The target is a DUF2267 domain-containing protein from Brevundimonas. Its site is a mostly helical surface where nonpolar side chains lie beside a cluster of lysines and aspartates and a stretch rich in proline and glycine. All structures and binding effects described here are computed, not measured in a laboratory.

Target sequence: MSPQTQPTLTFDTLIARAAEAVDLTPGQVRAALTGALGLLDKHADRGPLADLYAALPGAEHAAGSPEARPRGGGLFGGLMKSAGGVSGAAIADAMGALDGMKRIGVDKDDLKRLLPVAREQVTQATGQDLLGDVIRTVPGVGPMLGG

Starting minibinder, 65 residues in two helices: PTLEEIARRLYERGDRLAERAYDLYAKPESGEDLIRAGRLFLSAANYYGRASAVELEIKLRKAAQ

Backbone model:
């Protein structure tokens, strides 16, 4: 097995490690991290995002999947997109993502436990908080997503 | 206070507003609750933006050293 073609941490191994650490199923963690990546892919700065994708094989593919697509609709979403500028758009998408996660049994408190664990796993594997760096570029919602 | 402490305080204020906003968003009694939740989220985003600007200042000062 050659480590040059399979980095120590991939999106799939991140999911498995995080699920074990926060007592969620791998399916729940996959859905949560995929939705988070979709939000980041739409709203975060390109530079830090490219660094994350390079360091975490599988993440870019997941972020582009239909399951990742942000869904900030409805009355609240329309209000935030029309009145809140770029921050409002990110907030609308984040709340839509949270609504979607609730339907599969992942609530806000689960996500508050999950995201720091994911950040630590990436930091341990790469020496840098690449996921945190990406999250902090999301206008208005960065701390909500990683805090 | 240090720039690091100023940024931390701004993040904490944003977090409190976001938690209140989410509570209204999650269990609204009327359309007015959703409007108020939106305003609280935007206020939280403002605090987060200010905190981010302070963190950029910290980075610029370190880079100048």
């Amino acid at each position: 097995m050659s480590p040059q073609t399979q980095p120590t941490l991939t999106f799939d191994t991140l999911i498995a490690r995080a699920a074990e650490a926060v007592d969620l199923t791998p399916g729940q963690v996959r859905a949560a991290l995929t939705g988070a990546l979709g939000l980041l892919d739409k709203h975060a700065d390109r530079g830090p995002l490219a660094d994350l994708y390079a360091a975490l094989p599988g993440a870019e593919h997941a972020a582009g999947s239909p399951e990742a697509r942000p869904r900030g609709g409805g009355l609240f979403g329309g209000l935030m997109k029309s009145a809140g500028g770029v921050s409002g758009a990110a907030i609308a998408d984040a709340m839509g993502a949270l609504d979607g996660m609730k339907r599969i049994g992942v609530d806000k408190d689960d996500l508050k436990r999950l995201l720091p664990v994911a950040r630590e796993q990436v930091t341990q594997a790469t020496g840098q908080d690449l996921l945190g760096d990406v999250i902090r570029t999301v206008p208005g919602v960065g701390p909500m997503l990683g805090g | 206070p240090t720039l690091e402490e100023i940024a931390r305080r701004l993040y904490e204020r944003g977090d409190r507003l976001a938690e209140r906003a989410y509570d209204l968003y999650a269990k609204p009694e009327s359309g007015e609750d959703l409007i108020r939740a939106g305003r609280l989220f935007l206020s939280a985003a403002n605090y987060y933006g200010r905190a981010s600007a302070v963190e950029l200042e910290i980075k610029l000062r370190k880079a100048a050293q």

Each trial mutates the template, the best binder so far, and is compared with it. Mutations carry forward only where stated.

## Trial 1: Tyr22Phe + Arg36Ile

Binder Tyr22, in helix 1, rests on target Met95, Leu98 and Lys108, while Arg36 has no steady partner. The pair is predicted to weaken binding. No reliable pose emerges to show why.

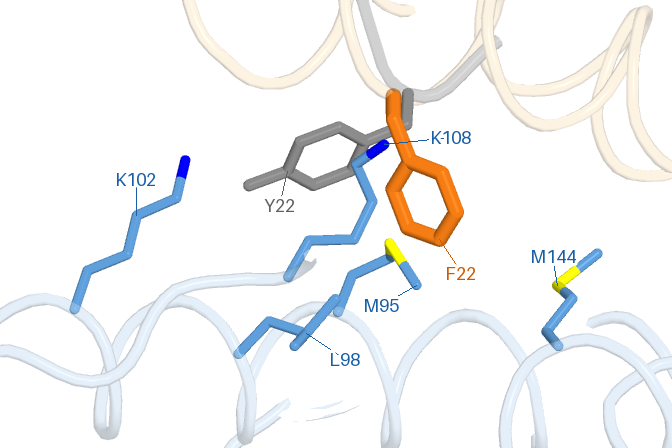
Tyr22Phe near target Met95, Leu98 and Lys108, with the old side chain gray, the new one orange and target residues blue. In every panel, a dashed line is a polar contact in that particular model; some don't hold up in repeat predictions, and the text doesn't count them.

## Trial 2: Tyr22Phe + Ala51Met

The same ring loses its hydroxyl, and noncontacting Ala51 in helix 2 grows. Predicted affinity falls. Phe22 keeps the tyrosine's partners and Met51 reaches target Pro143, so the contacts do not explain the loss.

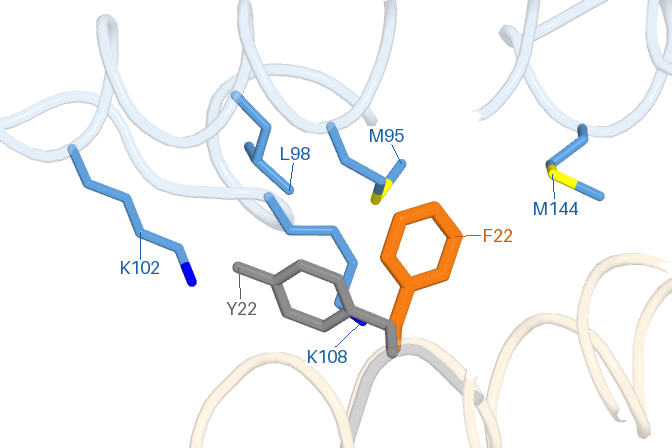
Tyr22Phe beside target Met95, Leu98 and Lys108.

## Trial 3: Glu19Arg + Phe41Asp + Tyr48Arg

Glu19 forms salt bridges with target Lys108 and Lys112. Phe41 lies against target Phe76, Ile91, Met95 and Met144, and Tyr48 against Pro143 and Met144. The variant comes out far behind in the prediction, with no dependable pose. Arginine probably repels the lysines, while the other new charges would be costly to bury.

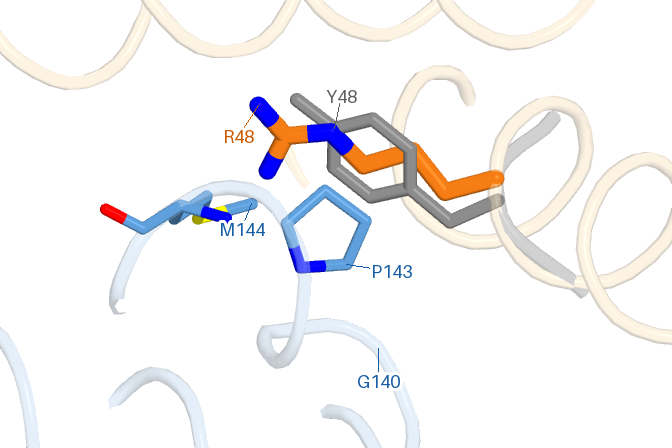
Tyr48Arg laid onto the template's pose, near target Gly140, Pro143 and Met144.

## Trial 4: Tyr11His + Ala37Val

Tyr11 touches target Pro143, and Ala37 makes no steady contact. Predicted affinity falls sharply, and the binder's placement becomes uncertain. Histidine may cover the proline less well, or valine may disturb helix 2.

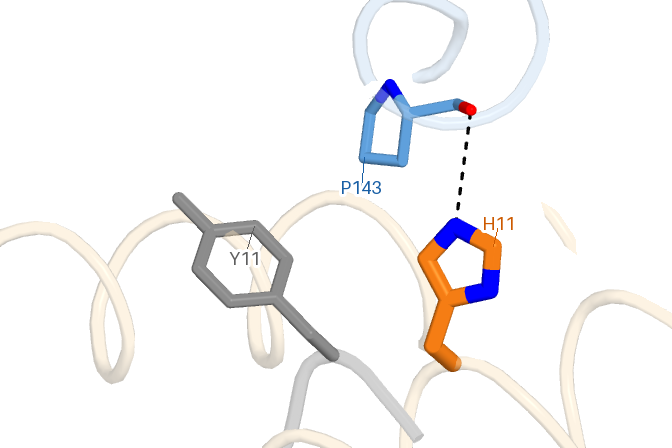
Tyr11His beside target Pro143.

## Trial 5: Ala26Glu + Ala51Met + Leu60Lys

None of the replaced residues consistently touches the target. The mutations are predicted to diminish binding. Glu26 gains a salt bridge to target Lys102, but binder Ala18 loses target Met144. A new charge pair evidently does not guarantee a net gain.

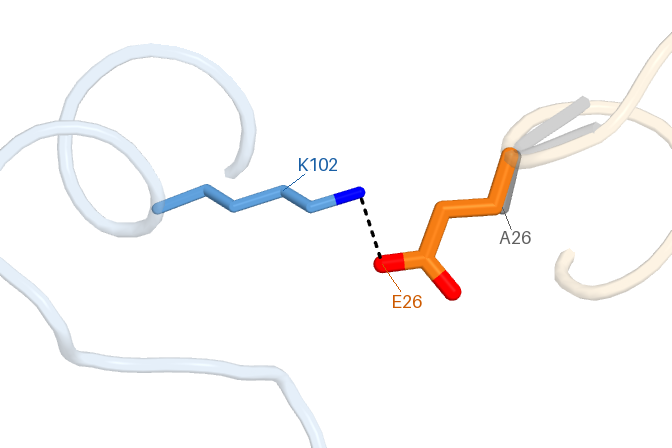
Ala26Glu beside target Lys102.

## Trial 6: Ile35Leu + Ala37Phe + Ala45Tyr

In helix 2, Ile35 meets target Leu79, Ala45 meets target Gly140, and Ala37 has no steady partner. Binding is predicted to weaken greatly, and no clear pose remains. Tyrosine may be too large where alanine approached the target's backbone.

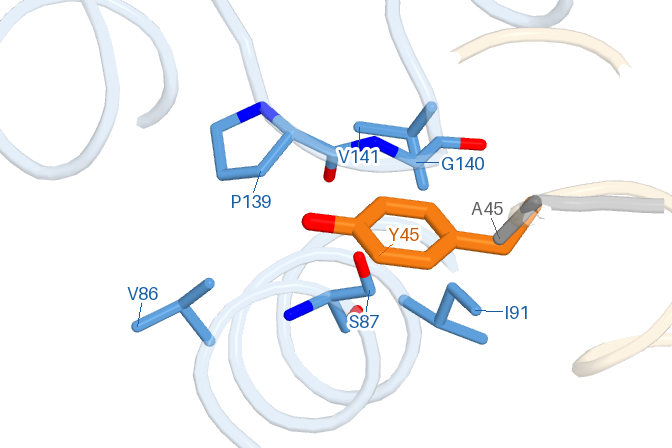
Ala45Tyr laid onto the template's pose, near target Ser87, Ile91 and Gly140.

## Trial 7: Glu19Arg + Phe41Tyr + Leu42Ala

Glu19 pairs with the target's lysines, Phe41 occupies its nonpolar patch, and Leu42 covers its Met80 and Gly84. Predicted affinity drops steeply, leaving the pose unresolved. Charge reversal, a buried hydroxyl and lost leucine packing could each contribute.

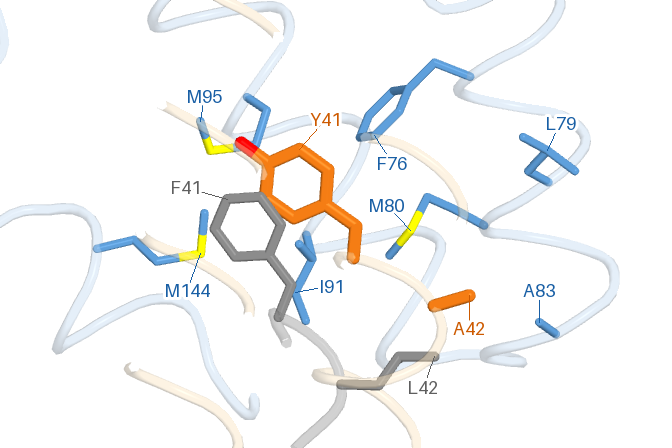
Phe41Tyr + Leu42Ala near target Phe76, Met80, Ile91 and Met95.

## Trial 8: Tyr22Phe + Ala26Asp + Arg61Glu

Tyr22 contacts target Met95, Leu98 and Lys108, whereas Ala26 and Arg61 lack steady partners. The combination is predicted to boost binding greatly and becomes the template.

The pose shifts, and Phe22 now meets target Ala94, Met95, Lys108, Pro143 and Met144. Asp26 forms a salt bridge and a backbone hydrogen bond with target Lys102 and hydrogen-bonds to the backbone of target Lys108, despite the like charge of target Asp107 nearby. Binder Asp23 also pairs with that Lys108, Phe41 leaves target Phe76 and Met144, and Glu61 makes no steady contact. Since both earlier Tyr22Phe variants fell behind, Asp26 is a plausible driver, although no variant isolates it.

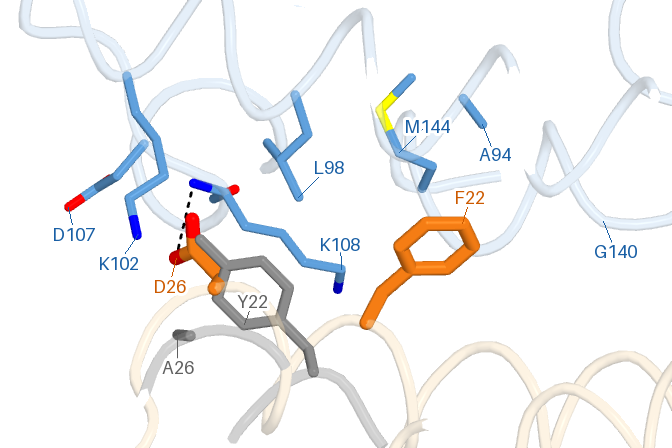
Tyr22Phe + Ala26Asp near target Ala94, Lys102, Asp107 and Lys108.

## Trial 9: Glu12Arg + Glu19Asp + Ala45Leu

In the new template, Glu19 pairs with target Lys112, Ala45 sits on target Gly84, and Glu12 has no steady partner. This variant comes out behind in the prediction. In a different pose, Asp19 pairs with target Lys108 and Leu45 only grazes target Leu111. The shorter acid or the bulkier leucine may displace the binder.

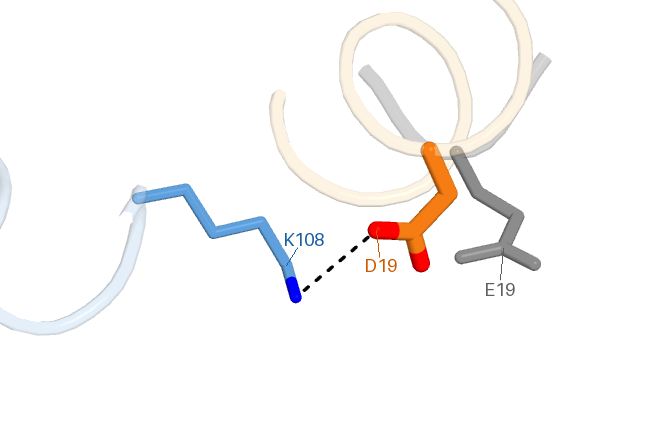
Glu19Asp beside target Lys108, with the template laid onto the new pose.

## Trial 10: Tyr25Met + Phe41Tyr

Tyr25 lies against target Phe76 and Met95 and hydrogen-bonds to target Asp99. Phe41 contacts target Met80, Ile91 and Met95. A large fall in affinity is predicted, without a trustworthy pose. Methionine cannot replace the tyrosine's hydrogen bond, and a hydroxyl at position 41 probably suits its nonpolar surroundings poorly.

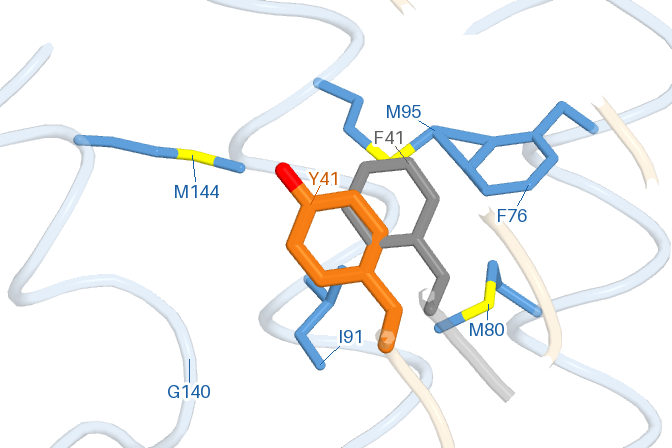
Phe41Tyr near target Met80, Ile91 and Met95.

## Trial 11: Glu19Asp + Ala45Leu + Ile58Ala

Glu19 and Ala45, which meet target Lys112 and Gly84 respectively, change alongside noncontacting Ile58. Predicted affinity falls. The pose changes, with Asp19 and Leu45 finding the same partners as in trial 9. This implicates the shared mutations without separating them.

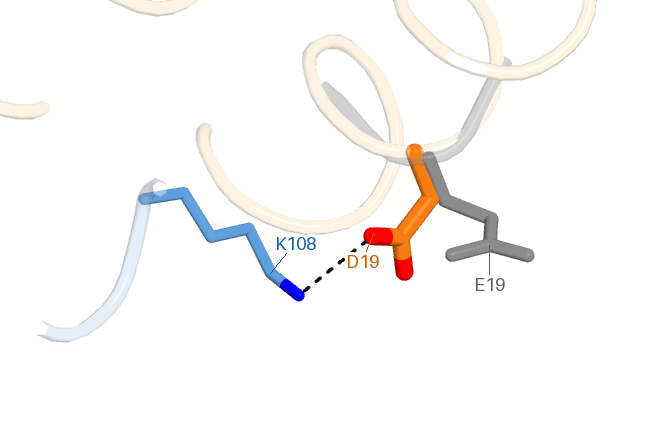
Glu19Asp and target Lys108, with the template placed on the new pose.

## Trial 12: Leu42His + Tyr48Leu

Leu42 touches target Met80 and Ala83. Tyr48 spans target Ser87, Ile91, Pro139 and Gly140, hydrogen-bonding to the glycine's backbone. The pair is predicted to diminish binding. His42 merely brushes Met80, and Leu48 keeps only Ser87 and Pro139. Binder Asp15 and Ala18 pick up target Gly140, apparently without making up for the lost packing.

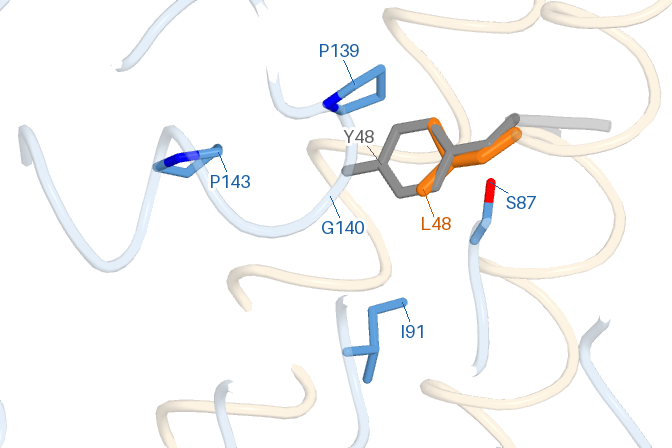
Tyr48Leu near target Ser87, Ile91, Pro139 and Gly140.

## Trial 13: Ala51Met + Leu60Lys

Neither Ala51 nor Leu60 steadily contacts the target. Predicted affinity rises, and both mutations join the template. Met51 settles on target Pro139, binder Tyr11 gains a hydrogen bond to the backbone of target Arg136, and Lys60 stays off the interface. The added packing is a likely reason. Met51 also appeared in trials 2 and 5, so any benefit may depend on the shifted pose or the accompanying mutations.

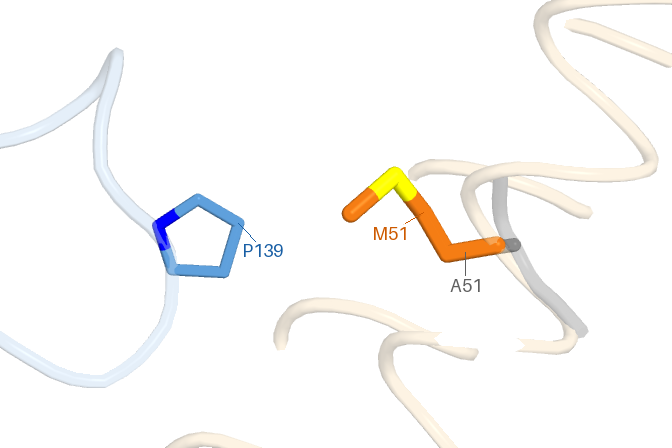
Ala51Met beside target Pro139.

## Trial 14: Phe41Glu + Leu42Ile + Tyr48Gln

Phe41 and Leu42 cover the patch around target Met80, and Tyr48 reaches target Ile91 and the Pro139 loop. Binding is predicted to weaken severely, and the binder cannot be placed reliably. Exchanging both rings for polar side chains probably strips away much of the hydrophobic interface.

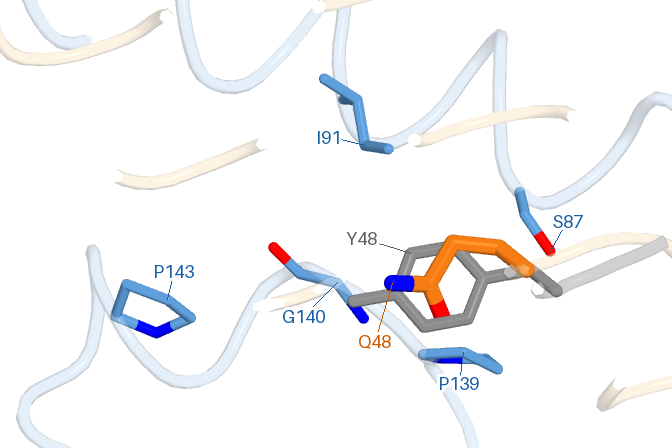
Tyr48Gln near target Ser87, Ile91, Pro139 and Gly140.

## Trial 15: Glu19Leu + Tyr25Glu

Glu19 bridges target Lys108 and Lys112, while Tyr25 engages target Phe76, Met95 and Asp99. The prediction puts this variant far behind, with no settled pose. Leucine cannot form salt bridges, and Glu25 may be repelled by target Asp99.

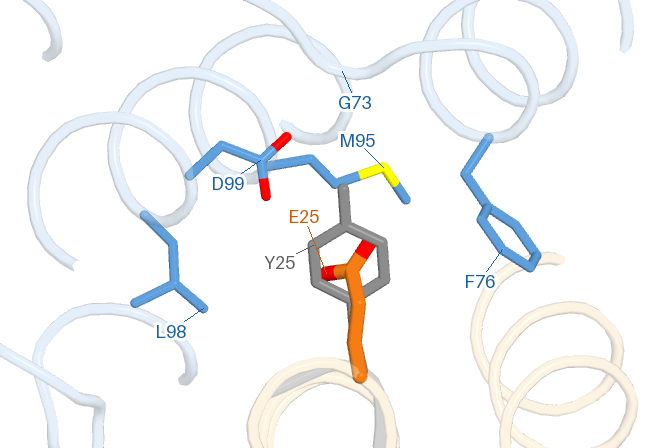
Tyr25Glu laid onto the template's pose, near target Phe76, Met95 and Asp99.

## Trial 16: Leu34Val + Leu42Met

Leu34 rests on target Phe76, and Leu42 on target Leu79, Met80 and Ala83. Predicted affinity is essentially unchanged, and the template stays. Val34 only skims Phe76, Met42 covers target Met80, Ala83 and Gly84, and binder Met51 loses target Pro139. These nonpolar exchanges appear tolerated together.

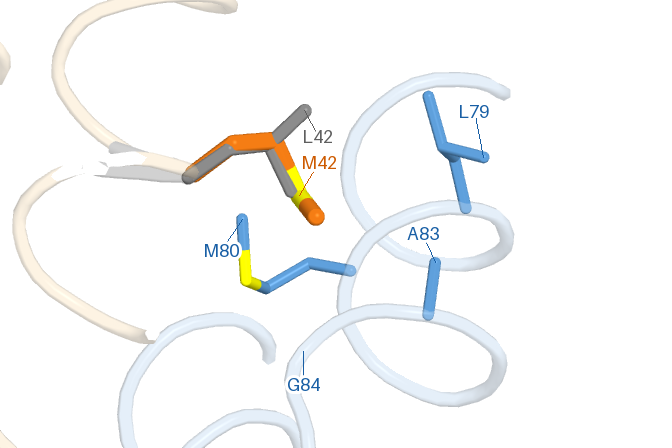
Leu42Met near target Leu79, Met80, Ala83 and Gly84.

## Trial 17: Tyr11Arg + Ala18Leu

Tyr11 touches target Pro139 and hydrogen-bonds to the backbone of target Arg136, while Ala18 meets target Pro143. The variant comes out about level in the prediction and is not kept. Arg11 preserves the tyrosine's interactions, and Leu18 adds target Ile91 and Gly140. That gain may be offset as binder Phe22 loses Pro143 and Tyr48 loses its hydrogen bond.

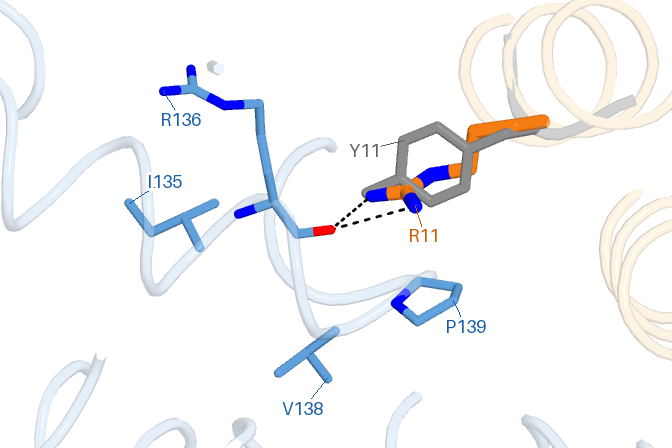
Tyr11Arg near target Arg136 and Pro139.

## Trial 18: Gly38Ala + Tyr48Arg

Gly38 scarcely reaches target Phe76, whereas Tyr48 spans target Ser87, Ile91, Pro139 and Gly140. Predicted affinity falls sharply. In a shifted pose, Ala38 meets target Phe76, Leu79 and Met80, but Arg48 touches only target Pro139 and Pro143, and binder Tyr11 loses its contacts. Losing the ring and hydrogen bond of Tyr48 is a likely cause, though the added methyl group may also move the helix.

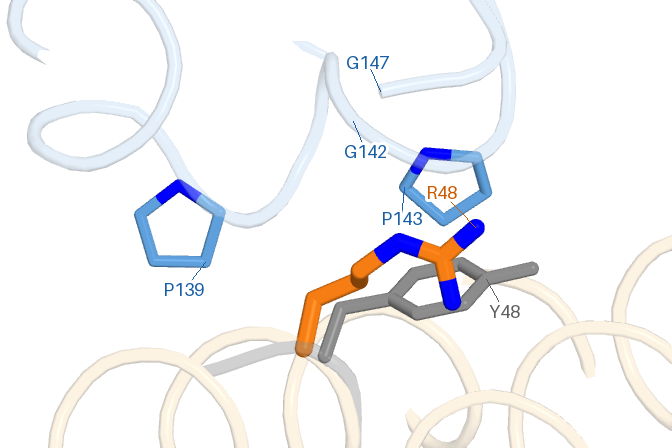
Tyr48Arg near target Pro139 and Pro143, with the template laid onto the new pose.

## Trial 19: Asp15Phe + Ala18Tyr + Asp26Gln

Asp15 and Ala18 both touch target Pro143, and Asp26 engages target Lys102 and Lys108. The mutations are predicted to diminish binding greatly, and no credible pose results. The new rings may crowd the proline, while neutral glutamine forfeits the salt bridge.

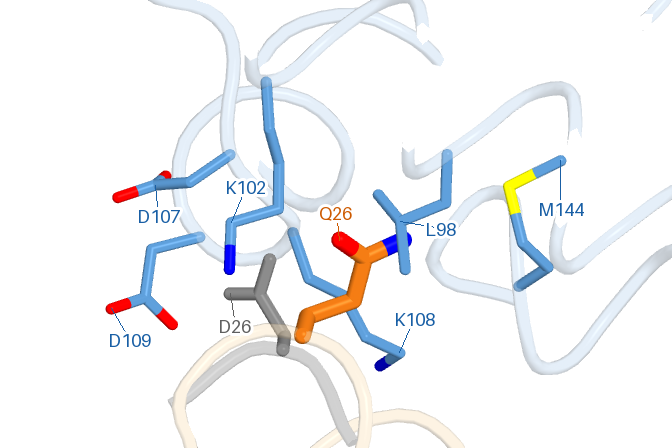
Asp26Gln laid onto the template's pose, near target Lys102, Asp107 and Lys108.

## The resulting design

The best design is that of trial 13, carrying Tyr22Phe + Ala26Asp + Ala51Met + Leu60Lys + Arg61Glu. It comes out far ahead of the start in the prediction, with a confidently modelled interface.

Final sequence: PTLEEIARRLYERGDRLAERAFDLYDKPESGEDLIRAGRLFLSAANYYGRMSAVELEIKKEKAAQ

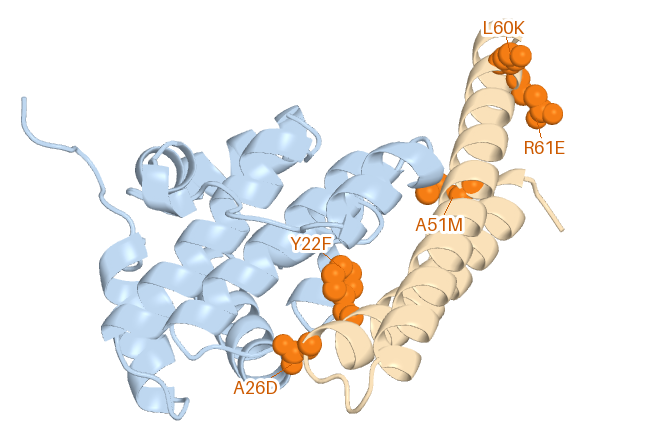
The final complex, with the target pale blue, the binder pale orange and side chains that differ from the start as orange spheres.

The predictions favor acidic side chains at binder positions 19, 23 and 26, facing target Lys102, Lys108 and Lys112, with binder Lys27 pairing with target Asp107 and Asp109. They also favor aromatic coverage of the nonpolar surface: binder Phe22, Tyr25 and Phe41 surround target Met95, and Tyr48 reaches from target Ile91 to Gly140, with both tyrosines adding hydrogen bonds. Leucine or methionine suits binder position 42, and Met51 can extend the packing to target Pro139.

The predictions disfavor removing the acid at binder position 19 or 26, adding polarity at 41, replacing Tyr25 or Tyr48, and enlarging Ala45. Because the mutations came in groups, each single-position preference remains an inference.